A protein surface that mixes apolar side chains with hydroxyls, amides and charges poses a double problem: a binder must cover the greasy parts while compensating each polar group for the water it loses. Here an antibody Fv faced such a site, largely helical, on an EthD family reductase from Chloroflexota. Every structure and verdict on binding below came from computation, not experiment.

Target: MHKLSILFESPENEQAFQLGWQKFLGLAEKMPGLRRETVSRVERVLFGKSEGELVLIHELLFDSKEALDAAMQSPEGQAAGTFLQSFTGGRVVLLLAEHMEAGAGDFRKNTLVTSPGASDAAANPGEPATTE

Starting antibody: VH: QVQLTESGPGLVAPSQSLSITCTVSGFSLTSNEVHWVRQPPGKGLEWLVVIWQDGSADYNSALKSRLSISKDNSKSQVFLKMNSLQTDDTAMYYCARLQYKSYWGQGTTLTVSS VL: DIELTQSPATLSVTPGDSVSLSCRASQSIDSSLHWYQQKSHESPRLLIKYATQLESGIPSRFSGSGSGTDFTLSINSVETEDFGMYFCQQNSWGRATFGGGTKLEIK

In silico complex, binder last:
Amino acid sequence: MHKLSILFESPENEQAFQLGWQKFLGLAEKMPGLRRETVSRVERVLFGKSEGELVLIHELLFDSKEALDAAMQSPEGQAAGTFLQSFTGGRVVLLLAEHMEAGAGDFRKNTLVTSPGASDAAANPGEPATTE
Amino acid sequence: QVQLTESGPGLVAPSQSLSITCTVSGFSLTSNEVHWVRQPPGKGLEWLVVIWQDGSADYNSALKSRLSISKDNSKSQVFLKMNSLQTDDTAMYYCARLQYKSYWGQGTTLTVSS
Amino acid sequence: DIELTQSPATLSVTPGDSVSLSCRASQSIDSSLHWYQQKSHESPRLLIKYATQLESGIPSRFSGSGSGTDFTLSINSVETEDFGMYFCQQNSWGRATFGGGTKLEIK
Repeated sequence: MHKLSILFESPENEQAFQLGWQKFLGLAEKMPGLRRETVSRVERVLFGKSEGELVLIHELLFDSKEALDAAMQSPEGQAAGTFLQSFTGGRVVLLLAEHMEAGAGDFRKNTLVTSPGASDAAANPGEPATTE
Repeated sequence: QVQLTESGPGLVAPSQSLSITCTVSGFSLTSNEVHWVRQPPGKGLEWLVVIWQDGSADYNSALKSRLSISKDNSKSQVFLKMNSLQTDDTAMYYCARLQYKSYWGQGTTLTVSS
Repeated sequence: DIELTQSPATLSVTPGDSVSLSCRASQSIDSSLHWYQQKSHESPRLLIKYATQLESGIPSRFSGSGSGTDFTLSINSVETEDFGMYFCQQNSWGRATFGGGTKLEIK
């Protein structure tokens, strides 16, 4: 998957930002091929440098880079792009990225990885009867 | 201090290829995009291409078949190539940053003449 | 693609006149429109960003207005240093578009 990651900096006018962001949501959700969107409110910056204080992360996920590019070039995408610049006054970091994720069921089981010959067999019924 | 400086051949014959270089300082090509924009004598500005941090590019649709762009991050250089030059490609060529703040080079003149 | 149409192509005025330059977008761009000045033999200089925001160091006789599709650059009491080309520009996801320009010339 590929995504647009939109990192919003602290706005000069909070009320205007909230109204603009609600309109941006509506425009972005009309982009063809959009599969999922996520919103994260930043509570603290734990470490690192940024040009401005980040307050909100909005991500738009698409099936492929080609799907993302087509969405950005569409009439709906161009409208969302111009509005994003307009209501933020450019106080935004916009990233295009490959998106990769794993669910908890995909996590590597770490049962005695450093001690071969012992394992916690209780986790997977389809494995040899390593019990527990 | 952000600076962009264009350099090129100045005079090129028709049907040949243009190669021009933008040398940048005061910022990194791994963190910033660069645009090319041209201006024919007495005419308006025409956006040509942007090269992104990852080296991918978006081109002006009308010129895409003749344009290519690349960069060398370690040398802080961006390279524009245009094939099959015609006399109406005679213009001032600028490299620029256009995102949050506007930074422009001084431009380099290309004359396409026999 | 978004197109920007500037009018008039040429505007001949006497210093001290007040003038307005028009830029029209082929679709709404809200306030994501920027104005540039280009004097003879110089690189473009940003005057106004986001339709109305005067860039630092630009004289207050310059102002911008409009939103959506119709935008205006105004110069109150033109000075001799103001003659040159004026361009509008928009950006969407990194792709830029410029208007064809308005030449401001001395009458």

Residues were numbered sequentially along each chain. Initially, light-chain Trp93 in CDR-L3 lay among target Leu4, Met31, Met72, Leu84 and Leu94, while CDR-L1 met the helix bearing target Thr82 and Ser86. Light-chain Tyr50 covered the end of that helix, and heavy-chain Asp54 paired with target Lys65. Each mutant was built on, and compared with, the best design so far: the baseline.

The first mutant, light-chain p.Ser31Asp + p.Ser32Pro, replaced one serine hydrogen-bonded to target Ser86 and another resting against target Thr82 and Ser86. It underperformed in silico. No reliable binding mode emerged; proline may have distorted the loop, but neither substitution was tested alone.

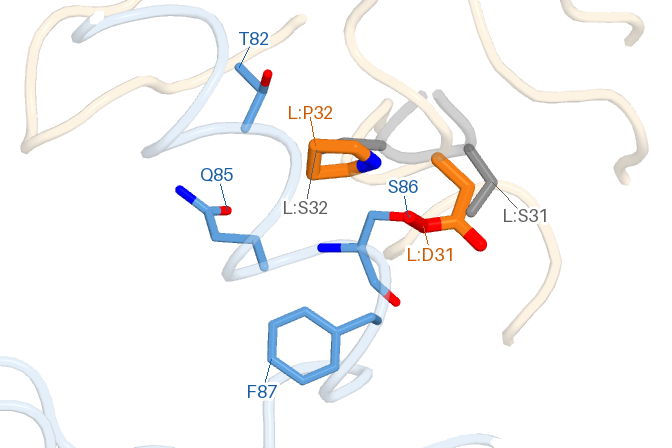
Light-chain p.Ser31Asp + p.Ser32Pro, with old side chains gray, new ones orange, and target Thr82, Gln85, Ser86 and Phe87 blue. Throughout, dashed lines are the polar contacts of just the one model drawn; the text follows the consensus of the predictions, so the two can differ.

Heavy-chain p.Tyr100Arg changed a CDR-H3 residue that leaned on target Gly90. This mutant outperformed the baseline in silico and replaced it. Arginine formed salt bridges with target Glu9 and Glu51 and hydrogen bonds to the backbone of target Gly90 and Val92. Its long, cationic side chain apparently suited this cluster of oxygens enough to outweigh losing the heavy-chain Asp54 salt bridge.

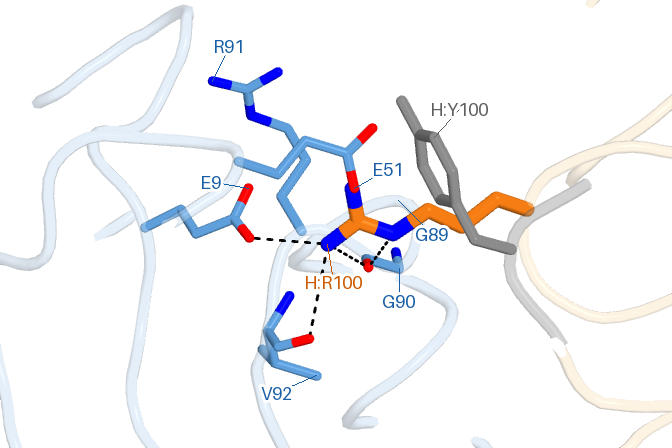
Heavy-chain p.Tyr100Arg with target Glu9, Glu51, Gly90 and Val92.

Light-chain p.Ser92Thr added a methyl group to a CDR-L3 serine that touched target Gly81 and hydrogen-bonded to the backbone of target Gln78. The computed result was a tie, so serine stayed. Threonine contacted target Gln78, Gly81 and Thr82, but the hydrogen bond and the contacts of light-chain Ile2 disappeared, perhaps cancelling any gain.

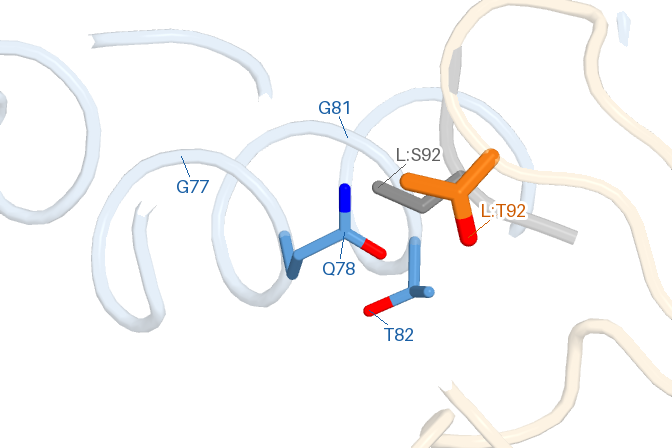
Light-chain p.Ser92Thr with target Gln78, Gly81 and Thr82.

In CDR-L1, light-chain p.Ser28Thr + p.Ile29Phe altered a serine that grazed target Thr82 and an isoleucine packed against it. The pair underperformed in silico by a wide margin. The complex could not be modelled with confidence; possibly the phenyl ring was too bulky.

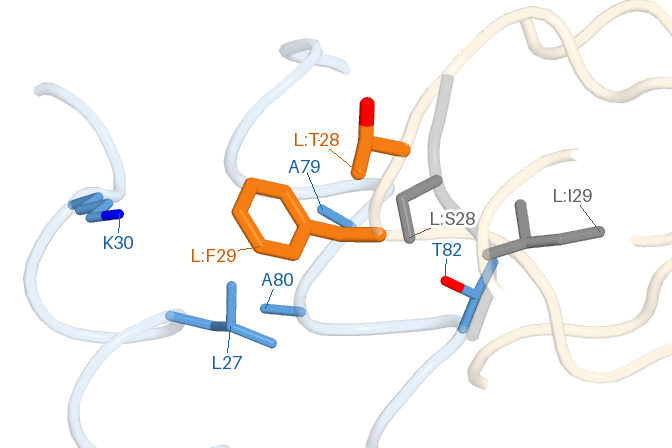
Light-chain p.Ser28Thr + p.Ile29Phe, superimposed on the baseline pose, with target Leu27, Ala79 and Thr82.

Light-chain p.Gln27Val + p.Ser32Gln removed a glutamine hydrogen-bonded to the backbone of target Pro75 and a serine touching target Thr82. It roughly matched the baseline in silico and was set aside. The new glutamine also reached target Gln85 and Ser86, whereas valine found no steady partner, suggesting offsetting effects.

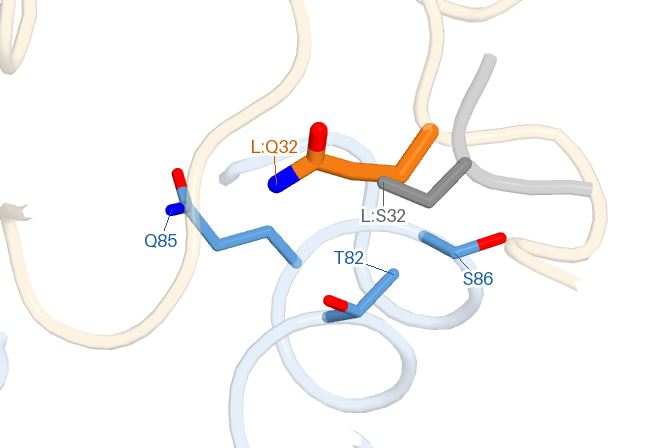
Light-chain p.Ser32Gln with target Thr82, Gln85 and Ser86.

Light-chain p.Gln27Ile revisited the glutamine bonded to target Pro75. Predicted performance hardly moved, and the baseline stood. Isoleucine lay against target Gln78 and Ala79, apparently an even trade of hydrogen bonding for packing.

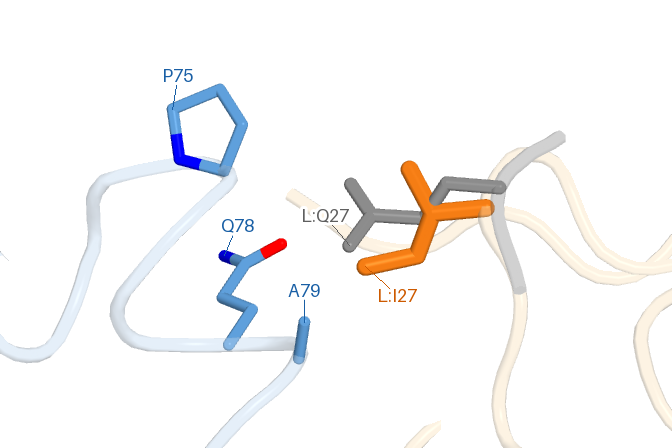
Light-chain p.Gln27Ile with target Pro75, Gln78 and Ala79.

Light-chain p.Asp30Tyr + p.Trp93Ser replaced an aspartate that paired with target Lys23 and touched target Phe83, along with the tryptophan lodged among the target's leucines and methionines. In silico, it underperformed severely. No trustworthy pose remained. Serine could hardly fill the indole's space, a likely cause, though the lost salt bridge may have contributed.

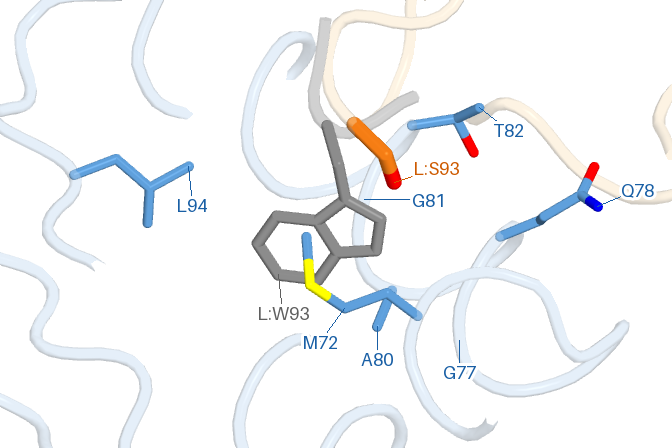
Light-chain p.Trp93Ser, superimposed on the baseline pose, with target Met72, Gly77, Gly81 and Leu94.

Light-chain p.Ser28Thr, now alone, changed the serine that skimmed target Thr82. It came out level in silico and was not retained. Threonine was equally peripheral, which pointed to light-chain p.Ile29Phe as the probable source of the earlier pair's decline.

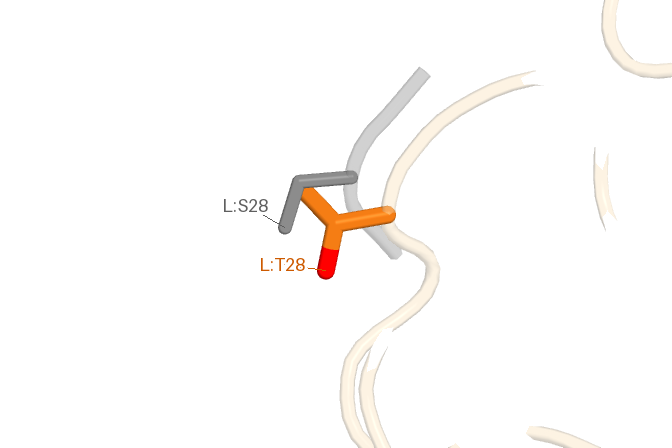
Light-chain p.Ser28Thr, with no target residue near enough to draw.

Light-chain p.Asp30Trp + p.Ser31Thr exchanged the aspartate paired with target Lys23 and a serine that by now only brushed target Ser86. The mutant outperformed in silico, and both substitutions were carried forward. Tryptophan spread across target Lys23, Leu27, Thr82 and Phe83 and hydrogen-bonded to the backbone of target Ala79, while the backbones of light-chain residues 29, 31 and 32 bonded to target Ser86. Broad packing plausibly repaid the lost salt bridge, although the two contributions could not be separated.

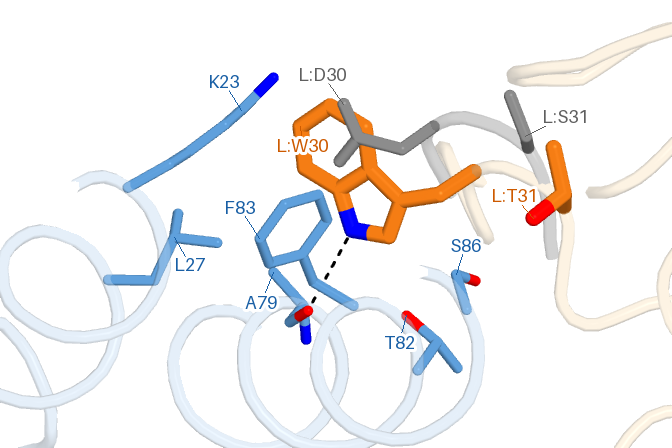
Light-chain p.Asp30Trp + p.Ser31Thr with target Lys23, Leu27, Phe83 and Ser86.

Light-chain p.Gln27Trp + p.Thr31His put rings in place of a glutamine now scarcely reaching target Gln78 and a threonine whose backbone bonded to target Ser86. This combination underperformed in silico. Tryptophan gained no firm contact, and although histidine kept the backbone bond, light-chain Ile29 and Ser32 lost theirs, suggesting a less well seated loop.

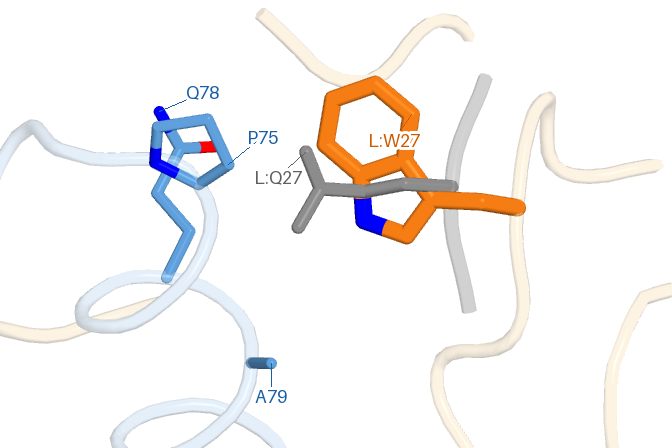
Light-chain p.Gln27Trp with target Pro75, Gln78 and Ala79.

Light-chain p.Ser92Val replaced a serine left with only glancing contacts to target Gly77, Gln78, Gly81 and Thr82. It greatly outperformed in silico and became the baseline. Valine packed against the last three, while light-chain Ser32 and Asn91 gained hydrogen bonds to the helix. Threonine had touched the same residues without benefit, so a wholly apolar side chain may have fitted better, though the two were tested on different baselines.

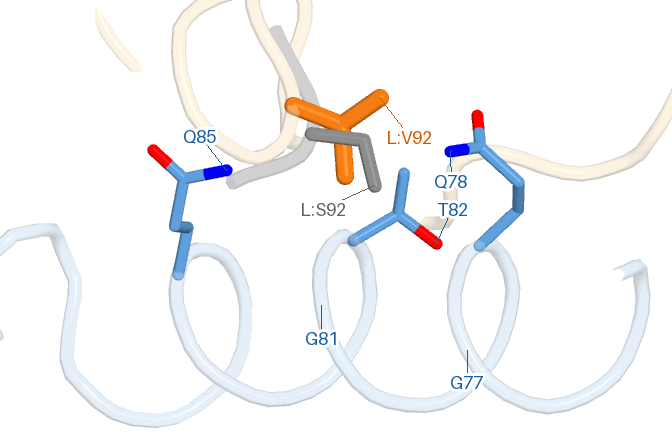
Light-chain p.Ser92Val with target Gln78, Gly81 and Thr82.

Light-chain p.Ser32Val changed a serine now hydrogen-bonded to both target Thr82 and Ser86. The substitution underperformed in silico. Valine touched both, and target Gln85, but made no hydrogen bonds; packing alone seemed a poor match for these polar neighbours.

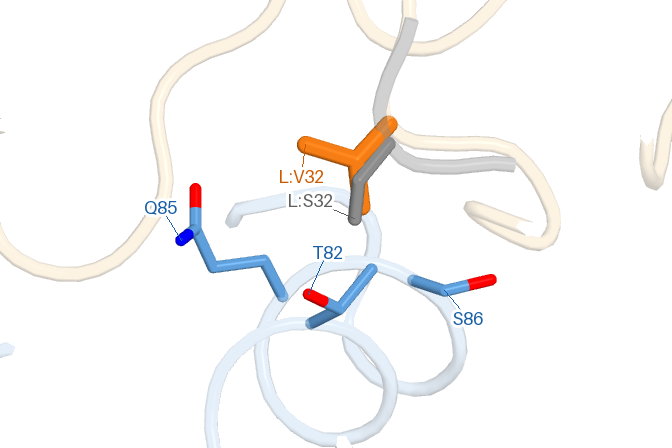
Light-chain p.Ser32Val with target Thr82, Gln85 and Ser86.

Light-chain p.Ile29Leu moved the branch point of a residue that pressed on target Thr82 and bonded through its backbone to target Ser86. The prediction was essentially unchanged, and isoleucine remained. Leucine lost the packing but kept the bond, which may have mattered more.

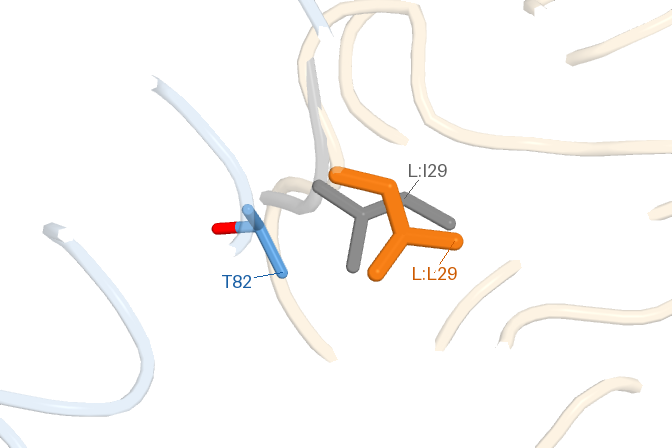
Light-chain p.Ile29Leu with target Thr82.

Light-chain p.Ser32Thr returned to the serine bonded to target Thr82 and Ser86. It drew level in silico and was not adopted. Threonine retained hydrogen bonds to both backbones. Because it resembles valine in shape, its hydroxyl probably explained why it was tolerated.

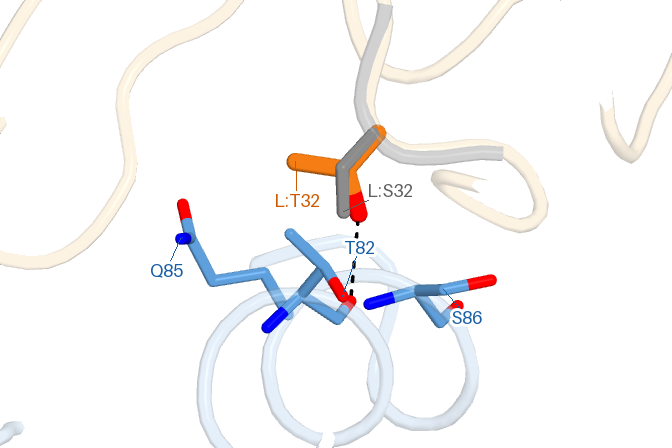
Light-chain p.Ser32Thr with target Thr82, Gln85 and Ser86.

Light-chain p.Ile29Leu + p.Ser32Val combined substitutions at two residues that each engaged target Thr82 and Ser86. Together they underperformed in silico. Leucine only grazed target Thr82, and valine again packed without hydrogen bonding, consistent with an unrelieved cost of lost polarity.

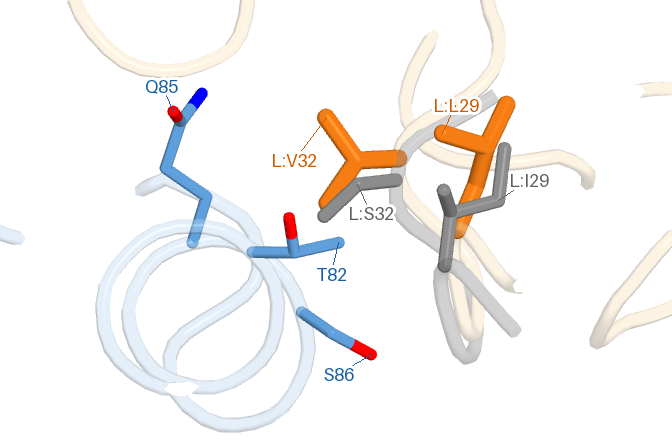
Light-chain p.Ile29Leu + p.Ser32Val with target Thr82, Gln85 and Ser86.

Light-chain p.Ser28Glu + p.Ser32Asp placed carboxylates at the serine skimming target Thr82 and the one bonded to target Thr82 and Ser86. The pair outperformed the baseline in silico and was kept. Glutamate had no steady target contact; aspartate still touched target Thr82 and bonded through its backbone to target Ser86, but lost serine's other bonds. Light-chain Tyr50 and Gln90 gained hydrogen bonds to target Gln85 and Thr82, respectively. The benefit may have been indirect, but the contacts did not clearly explain it, and neither substitution could be credited alone.

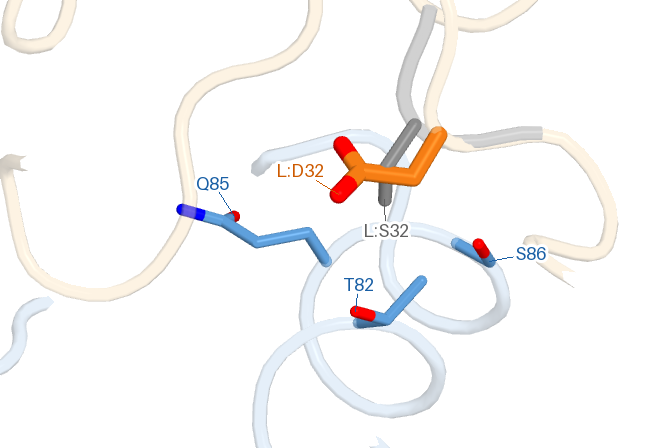
Light-chain p.Ser32Asp with target Thr82, Gln85 and Ser86.

That mutant was the best overall, far outperforming the starting antibody in silico, with a confidently predicted interface. It carried heavy-chain p.Tyr100Arg and light-chain p.Ser28Glu + p.Asp30Trp + p.Ser31Thr + p.Ser32Asp + p.Ser92Val.

Final antibody: VH: QVQLTESGPGLVAPSQSLSITCTVSGFSLTSNEVHWVRQPPGKGLEWLVVIWQDGSADYNSALKSRLSISKDNSKSQVFLKMNSLQTDDTAMYYCARLQRKSYWGQGTTLTVSS VL: DIELTQSPATLSVTPGDSVSLSCRASQEIWTDLHWYQQKSHESPRLLIKYATQLESGIPSRFSGSGSGTDFTLSINSVETEDFGMYFCQQNVWGRATFGGGTKLEIK

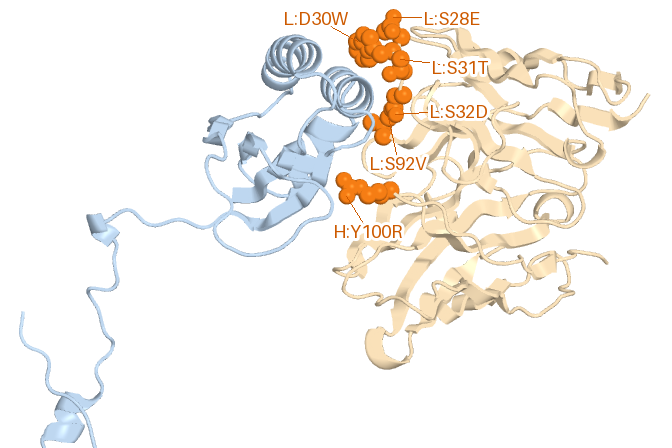
The final complex, with the target pale blue, the antibody pale orange and substituted side chains as orange spheres.

For this target, the predictions favored apolar anchors flanked by polar contacts. The anchors were light-chain Trp93 among target Leu4, Met72 and Leu94, light-chain Trp30 across target Lys23 and Phe83, and compact light-chain Val92 against target Gln78 and Gly81. Heavy-chain Arg100 supplied a long cation for target Glu9 and Glu51, and heavy-chain Asp54 an anion for target Lys65. In CDR-L1, the models favored backbone hydrogen bonds to target Ser86, an aliphatic residue at light-chain position 29, threonine at 31 alongside Trp30, and a polar residue at 32; positions 27 and 28 were more permissive. They disfavored light-chain Val32 and, on the evidence of paired substitutions only, loss of light-chain Trp93, phenylalanine at 29, Asp31 with Pro32, and Trp27 with His31.